Refining a nanobody against ribosomal protein uS17

The starting design is a 125-residue nanobody with no well-defined placement on its target, the small ribosomal subunit protein uS17. All structures and binding effects described here are computed, not measured.

Target sequence: MRAVVVGNEVIEPPQKEDCGDKKCPFHGDVTVRGQLMVGRVVSDRMQRTVVVAREAARYVPKYKRYMRVTYKIHAHNPPCVNAHAGDVVLLGETRKLAKTVNFVVLKVIKKAKEGEQ

Starting nanobody: QVQLVESGGGSVQAGGSLRLSCAASGTTSSIKYMGWFRQAPGKEREGVAALYTGDGITYYADSVKGRFTVSLDNAKNTVYLQMNSLKPEDTALYYCAATSYYISEYLDPELWKYWGQGTQVTVSA

Co-folded model of the target and the binder:
């Protein structure tokens, strides 16, 4: 197992035990490069894949102000991280791991509160 | 590793102004956002203002909009908070903060990695 290093940022593996996932950045053979992004998991219905929503500010010239926009990212969810709907997570950019998946969940920053989703 | 040092705190009467400074040192090239948080006695730390280091876009808490301005001097790696029309409710320990993550909830302290020691701002009635 290994830590994920992006620039000067180091993300430690969530467990020492090999999770058995070849697409895991800590225990497998996937390199995390590029951006470290934060978002909220909105779907965890697929095996080892989550849908993560991010809100960003986008300048709208017509209204001369920034407006919040929401977009969704499909990210690989290693079993050692095991993020769930409602969690706030850190994502790292990777190579194409599947047709629509080029991010991986690196850690859960805030767990969903019981009864919230 | 990033170190943050705040200065400029002090005492002022209501309606007055103060300018806080925060010098960043160390591996500052990875910083994506810099900002200011505050904590009054008996209250939780709350976000005040944040700035994206790339294009300088700023974000403010509703309670300070129109009164406070955050800015960045890239040459000095220093972020400033200009606080005008100060109110007694602005009395708090003010912290400079930074994060290397691309974040969406800019004023959530849990998303910020690096913190200064804080500088006291006291506003008397």
């Amino acid at each position: 197992m290994r830590a994920v290093v992006v620039g000067n940022e180091v993300i430690e593996p969530p467990q020492k035990e090999d999770c058995g996932d070849k697409k895991c950045p800590f225990h497998g053979d996937v390199t995390v490069r590029g951006q470290l992004m934060v978002g909220r998991v909105v779907s965890d219905r697929m095996q080892r894949t989550v849908v993560v929503a991010r809100e960003a500010a986008r300048y709208v010239p017509k209204y001369k102000r920034y407006m919040r926009v929401t977009y969704k990212i499909h990210a690989h969810n290693p079993p050692c991280v095991n993020a769930h709907a409602g969690d706030v997570v850190l994502l790292g950019e990777t190579r194409k791991l599947a047709k629509t998946v080029n991010f991986v969940v690196l850690k859960v920053i805030k767990k969903a509160k019981e009864g919230e989703q | 590793q990033v170190q943050l040092v705040e200065s400029g705190g002090g005492s002022v009467q209501a309606g007055g102004s103060l300018r806080l400074s925060c010098a960043a040192s160390g591996t500052t090239s990875s910083i994506k956002y810099m900002g200011w948080f505050r904590q009054a006695p008996g209250k939780e730390r709350e976000g005040v203002a944040a700035l994206y280091t790339g294009d300088g876009i700023t974000y403010y808490a509703d309670s300070v909009k129109g009164r406070f301005t955050v800015s960045l001097d890239n040459a000095k790696n220093t972020v400033y908070l200009q606080m005008n029309s100060l109110k007694p409710e602005d009395t708090a320990l003010y912290y400079c903060a930074a994060t290397s993550y691309y974040i969406s909830e800019y004023l959530d302290p849990e998303l910020w990695k690096y913190w200064g020691q804080g500088t006291q701002v006291t506003v008397s009635a």

Residues are numbered sequentially along each chain, not by an antibody scheme. Every replacement is in the nanobody, and CDR1, CDR2 and CDR3 are its binding loops. Each mutant is built from and compared with the baseline, the best design so far, which is initially the starting design.

1. How do Y to W at position 102 and D to E at position 108 change binding? They are predicted to erode it. Both CDR3 replacements add size while keeping the chemistry, one aromatic and the other acidic. Neither design settles into a reliable position on the target, so contacts cannot explain the loss.

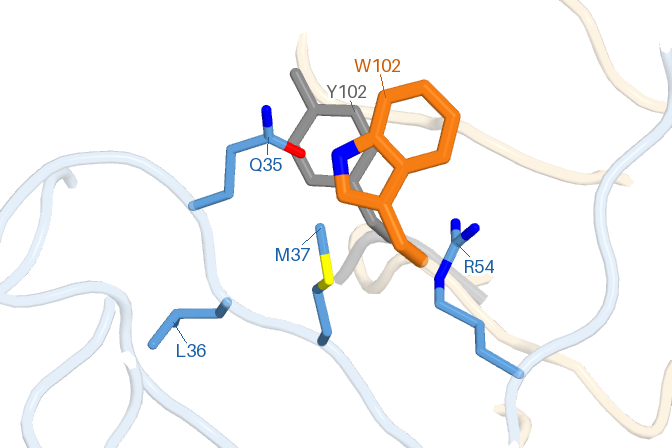
Y to W at position 102 is shown with target Q35, L36, M37 and R54, with the old side chain gray, the new one orange and target residues blue. In every panel, a dashed line is a polar contact in that particular model; the description keeps to bonds found in a majority of the models.

2. What do I to S at position 57, Y to I at 102, I to F at 103 and K to Q at 113 do to affinity? They lower the predicted affinity. CDR2 loses a hydrophobic side chain, while CDR3 has a ring moved along by one residue and loses a positive charge. The placement stays uncertain, and no single replacement can be blamed.

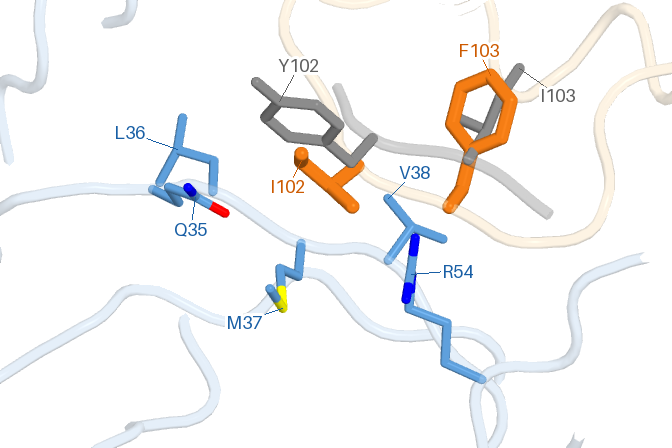
Y to I at position 102 and I to F at 103 are shown with target Q35, L36, M37, V38 and R54.

3. Are S to K at position 104 and E to D at position 110 worth making? Probably not, as binding is predicted to fall. In CDR3, a small polar residue becomes long and positive, and an acid is shortened. With no dependable interface before or after, the cause is unclear.

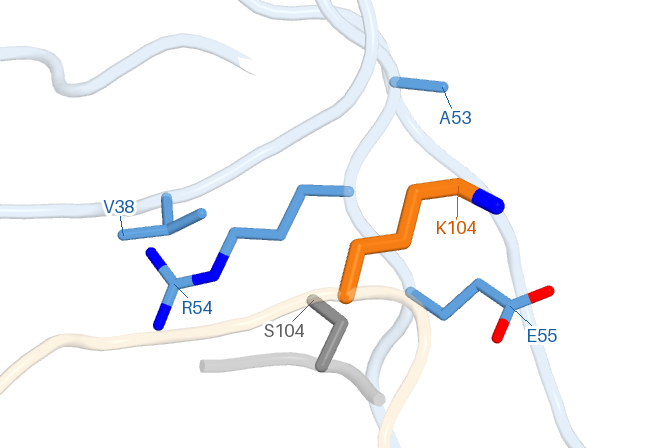
S to K at position 104 is shown with target V38, A53, R54 and E55.

4. Does the mutant with T to H at position 27 bind more tightly or more loosely than the baseline? Neither; it is predicted to bind about as well. An imidazole ring in CDR1 leaves the nanobody's placement unresolved, and the replacement is not kept.

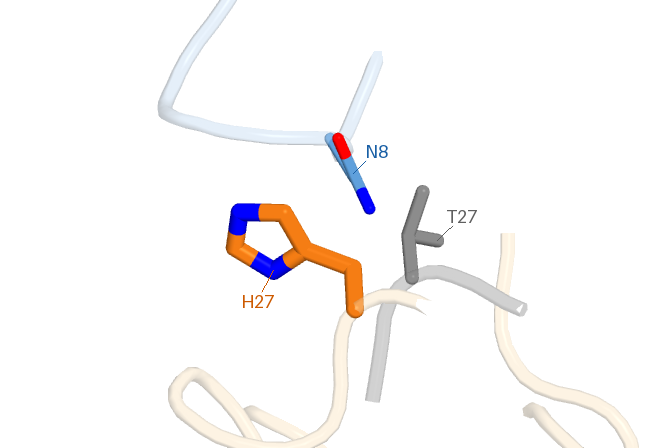
T to H at position 27 is shown with target N8.

5. Consider Y to M at position 101 and D to Q at position 108. Do they raise, lower or preserve binding? They lower it in the prediction. CDR3 gives up an aromatic ring with its hydroxyl, as well as a negative charge. Either could matter, but there are no trustworthy contacts to decide between them.

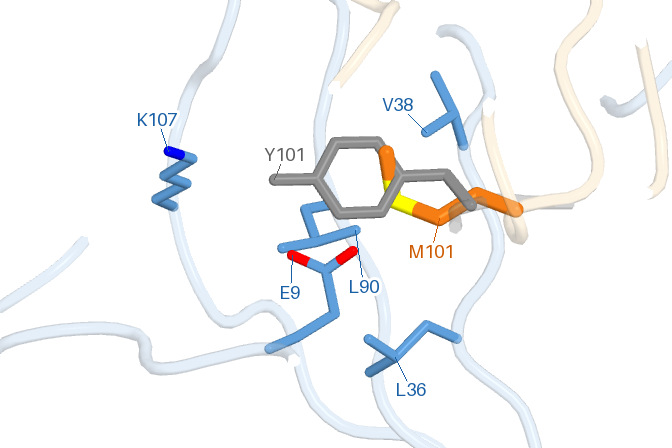
Y to M at position 101 is shown with target E9, L36, V38, L90 and K107.

6. How is binding changed by Y to F at position 101 and E to Q at position 105? It is expected to weaken. These CDR3 replacements nearly preserve shape, removing only a hydroxyl and a charge. Those polar features may be useful, though the ill-defined complex cannot show how.

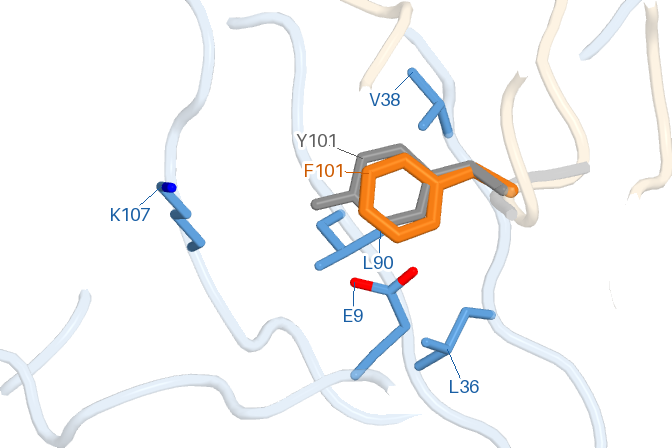
Y to F at position 101 is shown with target E9, L36, V38, L90 and K107.

7. What happens to affinity with I to S at position 57, I to F at 103, S to D at 104 and E to D at 110? The computed affinity drops. CDR2 becomes more polar, and CDR3 gains a ring and a negative charge. No clear binding mode emerges, and the four effects cannot be separated.

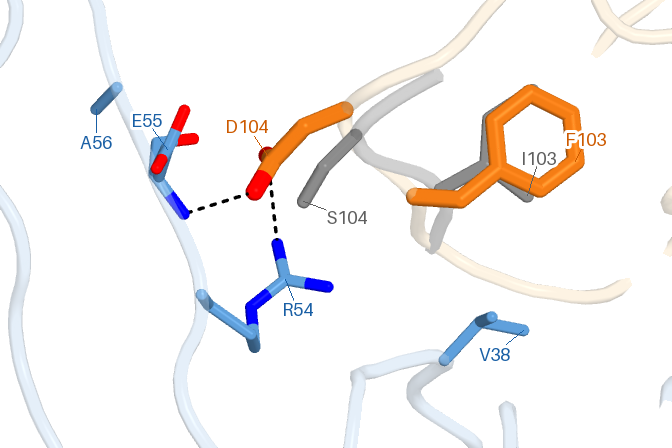
S to D at position 104 and I to F at 103 are shown with target V38, R54, E55 and A56.

8. Is Y to F at position 106 worthwhile? Probably not, since weaker binding is predicted. The only difference is one hydroxyl in CDR3, which suggests that it helps the ring in this design. No partner for it can be identified while the placement is in doubt.

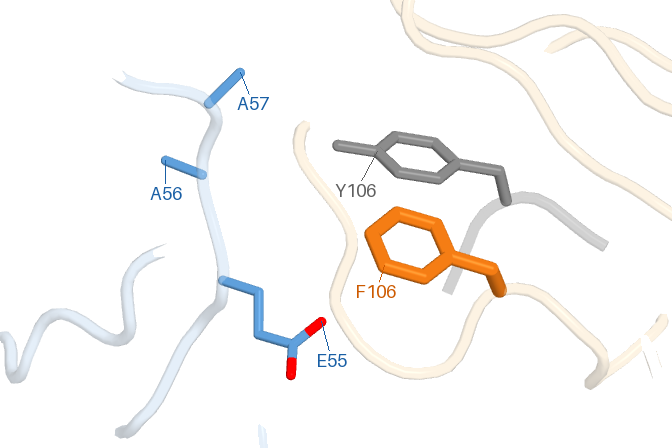
Y to F at position 106 is shown with target E55, A56 and A57.

9. With I to A at position 103 and S to Y at position 104, is binding tighter or looser than the baseline's? It is predicted to be looser. Bulk shifts from one CDR3 residue to its neighbor, but neither design offers reliable contacts to account for the result.

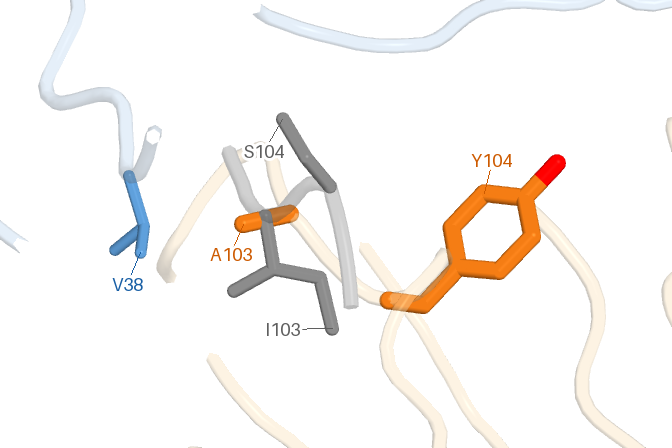
S to Y at position 104 and I to A at 103 are shown with target V38, with the old binder superposed on the new pose.

10. Take Y to F at position 101 with Y to A at position 114. Does binding rise, fall or hold? Modelled binding falls. CDR3 loses one hydroxyl and most of another tyrosine, and the placement remains unsettled. All three mutants altering nanobody Y101 so far fare worse, although each also carries another replacement.

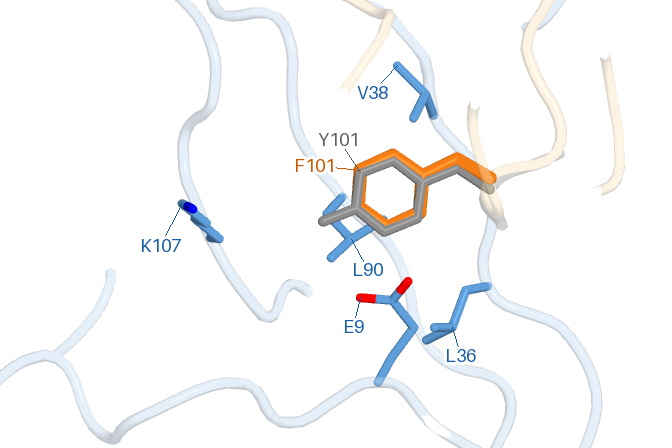
Y to F at position 101 is shown with target E9, L36, V38, L90 and K107.

11. How does S to R at position 104 change binding? It is predicted to erode it. Contacts again give no explanation, but this replacement is made alone. Together with the K, D and Y mutants, it hints that this CDR3 position has little tolerance for anything larger than serine.

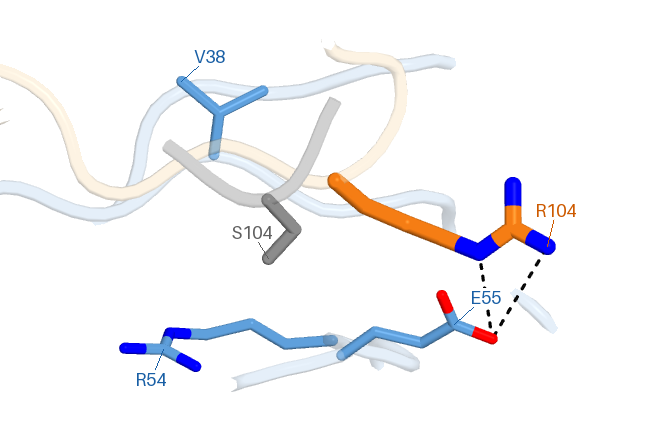
S to R at position 104 is shown with target V38, R54 and E55.

12. What do S to Y at position 100 and I to L at position 103 do to affinity? They raise the predicted affinity, and this mutant becomes the baseline. A defined interface now appears. In CDR3, Y100 lies against target N8, E9 and L36 and forms a hydrogen bond with E9, while L103 only grazes target R54. Tyrosine offers both a broad face and a polar tip, which plausibly suits this mixed patch. The contacts point toward Y100, but neither replacement is tested alone.

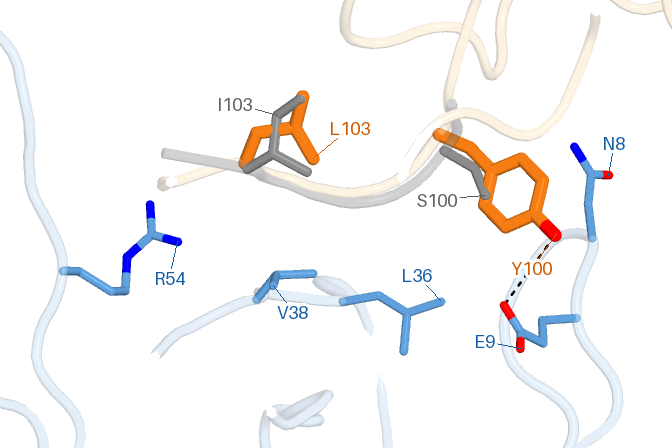
S to Y at position 100 and I to L at 103 are shown with target N8, E9, L36, V38 and R54.

13. Is it worth combining S to D at position 30, Y to F at 100, Y to G at 101 and L to K at 111? Probably not; binding is predicted to fall sharply. In the baseline, S30 of CDR1 hydrogen-bonds to target N8, and Y100 and Y101 both do so to target E9. Y101 also covers target L36, V38 and L90, while L111 rests on target V38 and I109. The mutant has no clear placement. Stripping away both hydroxyls and a ring, and putting a charge on a hydrophobic patch, could all contribute.

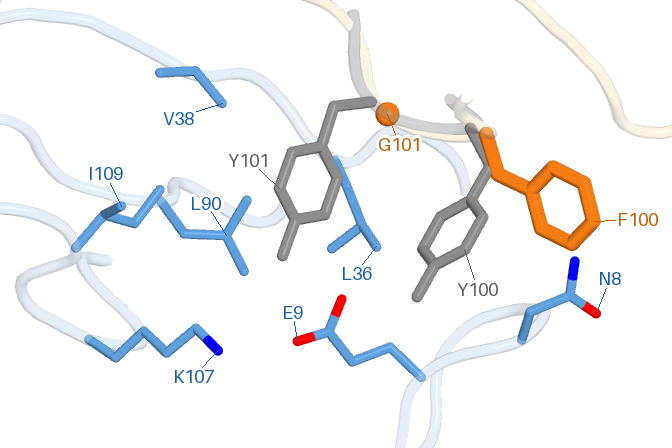
Y to G at position 101 and Y to F at 100 are shown with target N8, E9, L36, V38 and L90, with the mutant superposed on the earlier design's pose.

14. Do S to L at position 30, Y to E at 101, Y to V at 102 and Y to V at 114 tighten or loosen binding? They are predicted to loosen it greatly, and the defined placement disappears. In the baseline, Y102 lies along target Q35, L36 and M37, pairs its backbone with target L36 and V38, and makes a backbone hydrogen bond to target R54. Valine keeps the backbone but offers less surface. E101 would put an acid beside target E9 and its hydrophobic neighbors, and L30 cannot repeat serine's side-chain hydrogen bonding. Y114 only brushes target N8, so it seems the least likely cause, though none is isolated.

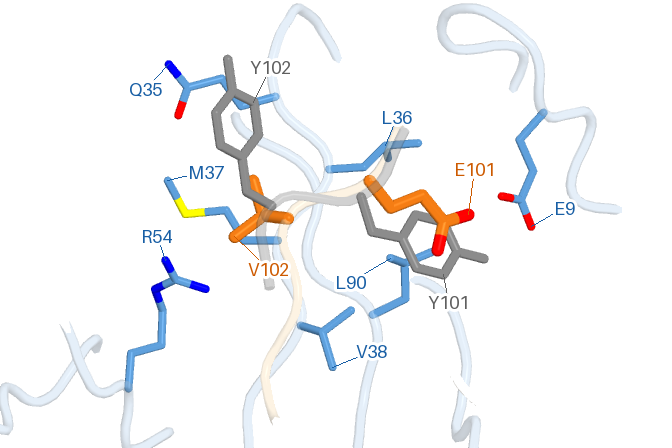
Y to V at position 102 and Y to E at 101 are shown with target E9, Q35, L36, M37, V38, R54 and L90, with the mutant superposed on the earlier design's pose.

15. Consider S to D at position 104. Does it raise, lower or preserve binding? It lowers predicted binding. S104 sits against target R54 and hydrogen-bonds to the backbone of target E55, whereas the mutant cannot be placed reliably. Acidic, basic and aromatic residues here all appear in poorer mutants, so the likely need is for a small, neutral side chain that lets the chains approach closely.

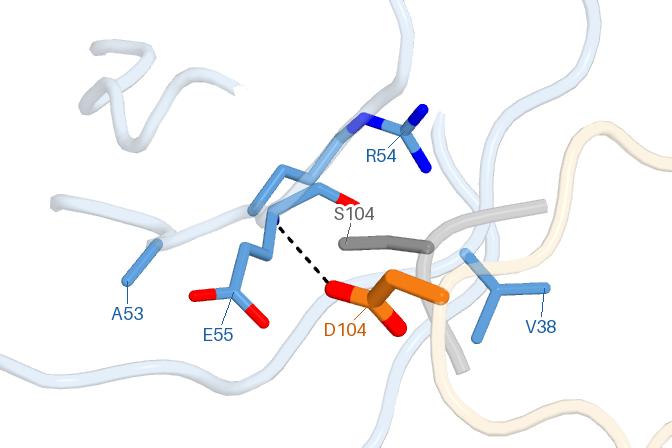
S to D at position 104 is shown with target V38, A53, R54 and E55.

16. How does T to M at position 99 change binding? It is predicted to boost it greatly, making this mutant the baseline. T99 in CDR3 has no consistent target contact, but M99 reaches target V38. A longer, flexible, nonpolar side chain plausibly fits this hydrophobic surface better. The nanobody also shifts, and its S104 gains backbone-to-backbone hydrogen bonds with target V38 and E55. There are apparent costs: I57 leaves target A57 and Y66, Y100 loses its hydrogen bond to target E9, and nanobody K65 approaches the like-charged target R68. The gain may therefore reflect the new seating as much as methionine's own contact.

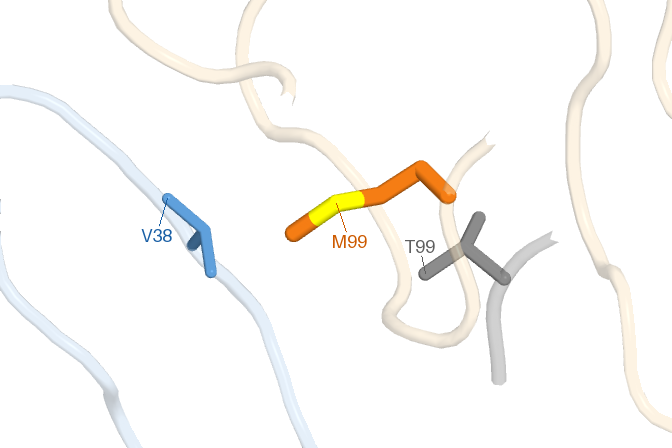
T to M at position 99 is shown with target V38.

17. What do Y to F at position 52, E to S at 105, Y to I at 106 and E to D at 110 do to affinity? They raise the predicted affinity, and all four are kept. Nanobody E110 has a salt bridge with target R40 and leans on target K110. The shorter D110 bridges to both and adds a backbone hydrogen bond to target K110. S105 only skims target E55, where E105 pressed against it, perhaps easing repulsion between acids. I106 gives up tyrosine's packing on target E55 but hydrogen-bonds to it through its backbone. In CDR2, position 52 has no lasting contact either way, and I57 returns to target Y66. D110 is an appealing explanation, but it is never tested alone and also appears in mutants 3 and 7.

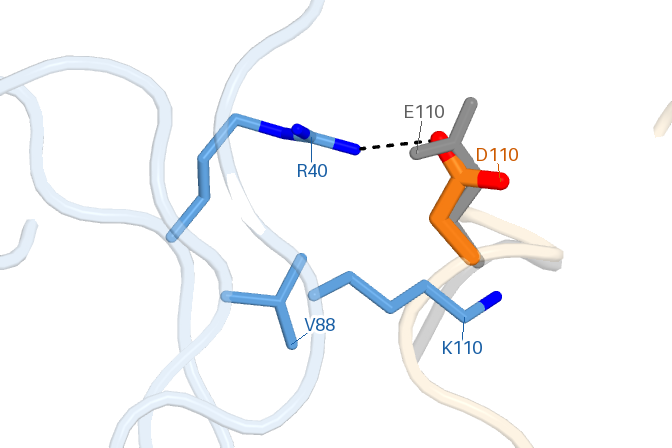
E to D at position 110 is shown with target R40, V88 and K110.

The best design overall is mutant 17, which has a confidently modelled interface and is predicted to bind far better than the start. It carries F52, M99, Y100, L103, S105, I106 and D110.

Final sequence: QVQLVESGGGSVQAGGSLRLSCAASGTTSSIKYMGWFRQAPGKEREGVAALFTGDGITYYADSVKGRFTVSLDNAKNTVYLQMNSLKPEDTALYYCAAMYYYLSSILDPDLWKYWGQGTQVTVSA

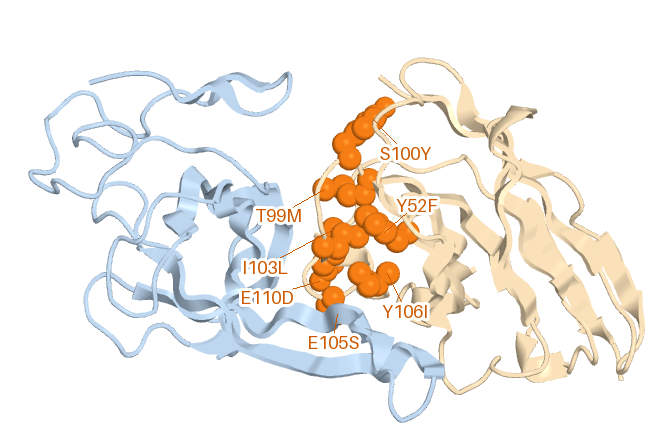
The whole final complex is shown with the target pale blue, the nanobody pale orange and side chains that differ from the start as orange spheres.

The predictions favor a binder whose CDR3 lies along the target's strands and covers the hydrophobic surface around target V38. Nanobody M99 supplies a long nonpolar side chain there, the clearest gain from a single replacement. L111 adds nonpolar contact with target V38, G39 and V88. Tyrosine suits position 101, covering target L36, V38 and L90 while hydrogen-bonding to target E9, and position 102, lying along target Q35, L36 and M37. Y100 arrives with the first defined interface, though it is not among the main final contacts.

Backbone hydrogen bonds secure the loop, joining Y102 to target L36 and V38, S104 to target V38 and E55, and I106 to target E55. Acids at nanobody positions 108 and 110 meet target R40, with D110 also reaching target K110. In CDR2, hydrophobic I57 rests on target A57 and Y66.

The predictions argue against large or charged side chains at position 104. They also disfavor giving up the tyrosines at 101 and 102 or putting a charge at 111, although that evidence comes only from mutants with several replacements.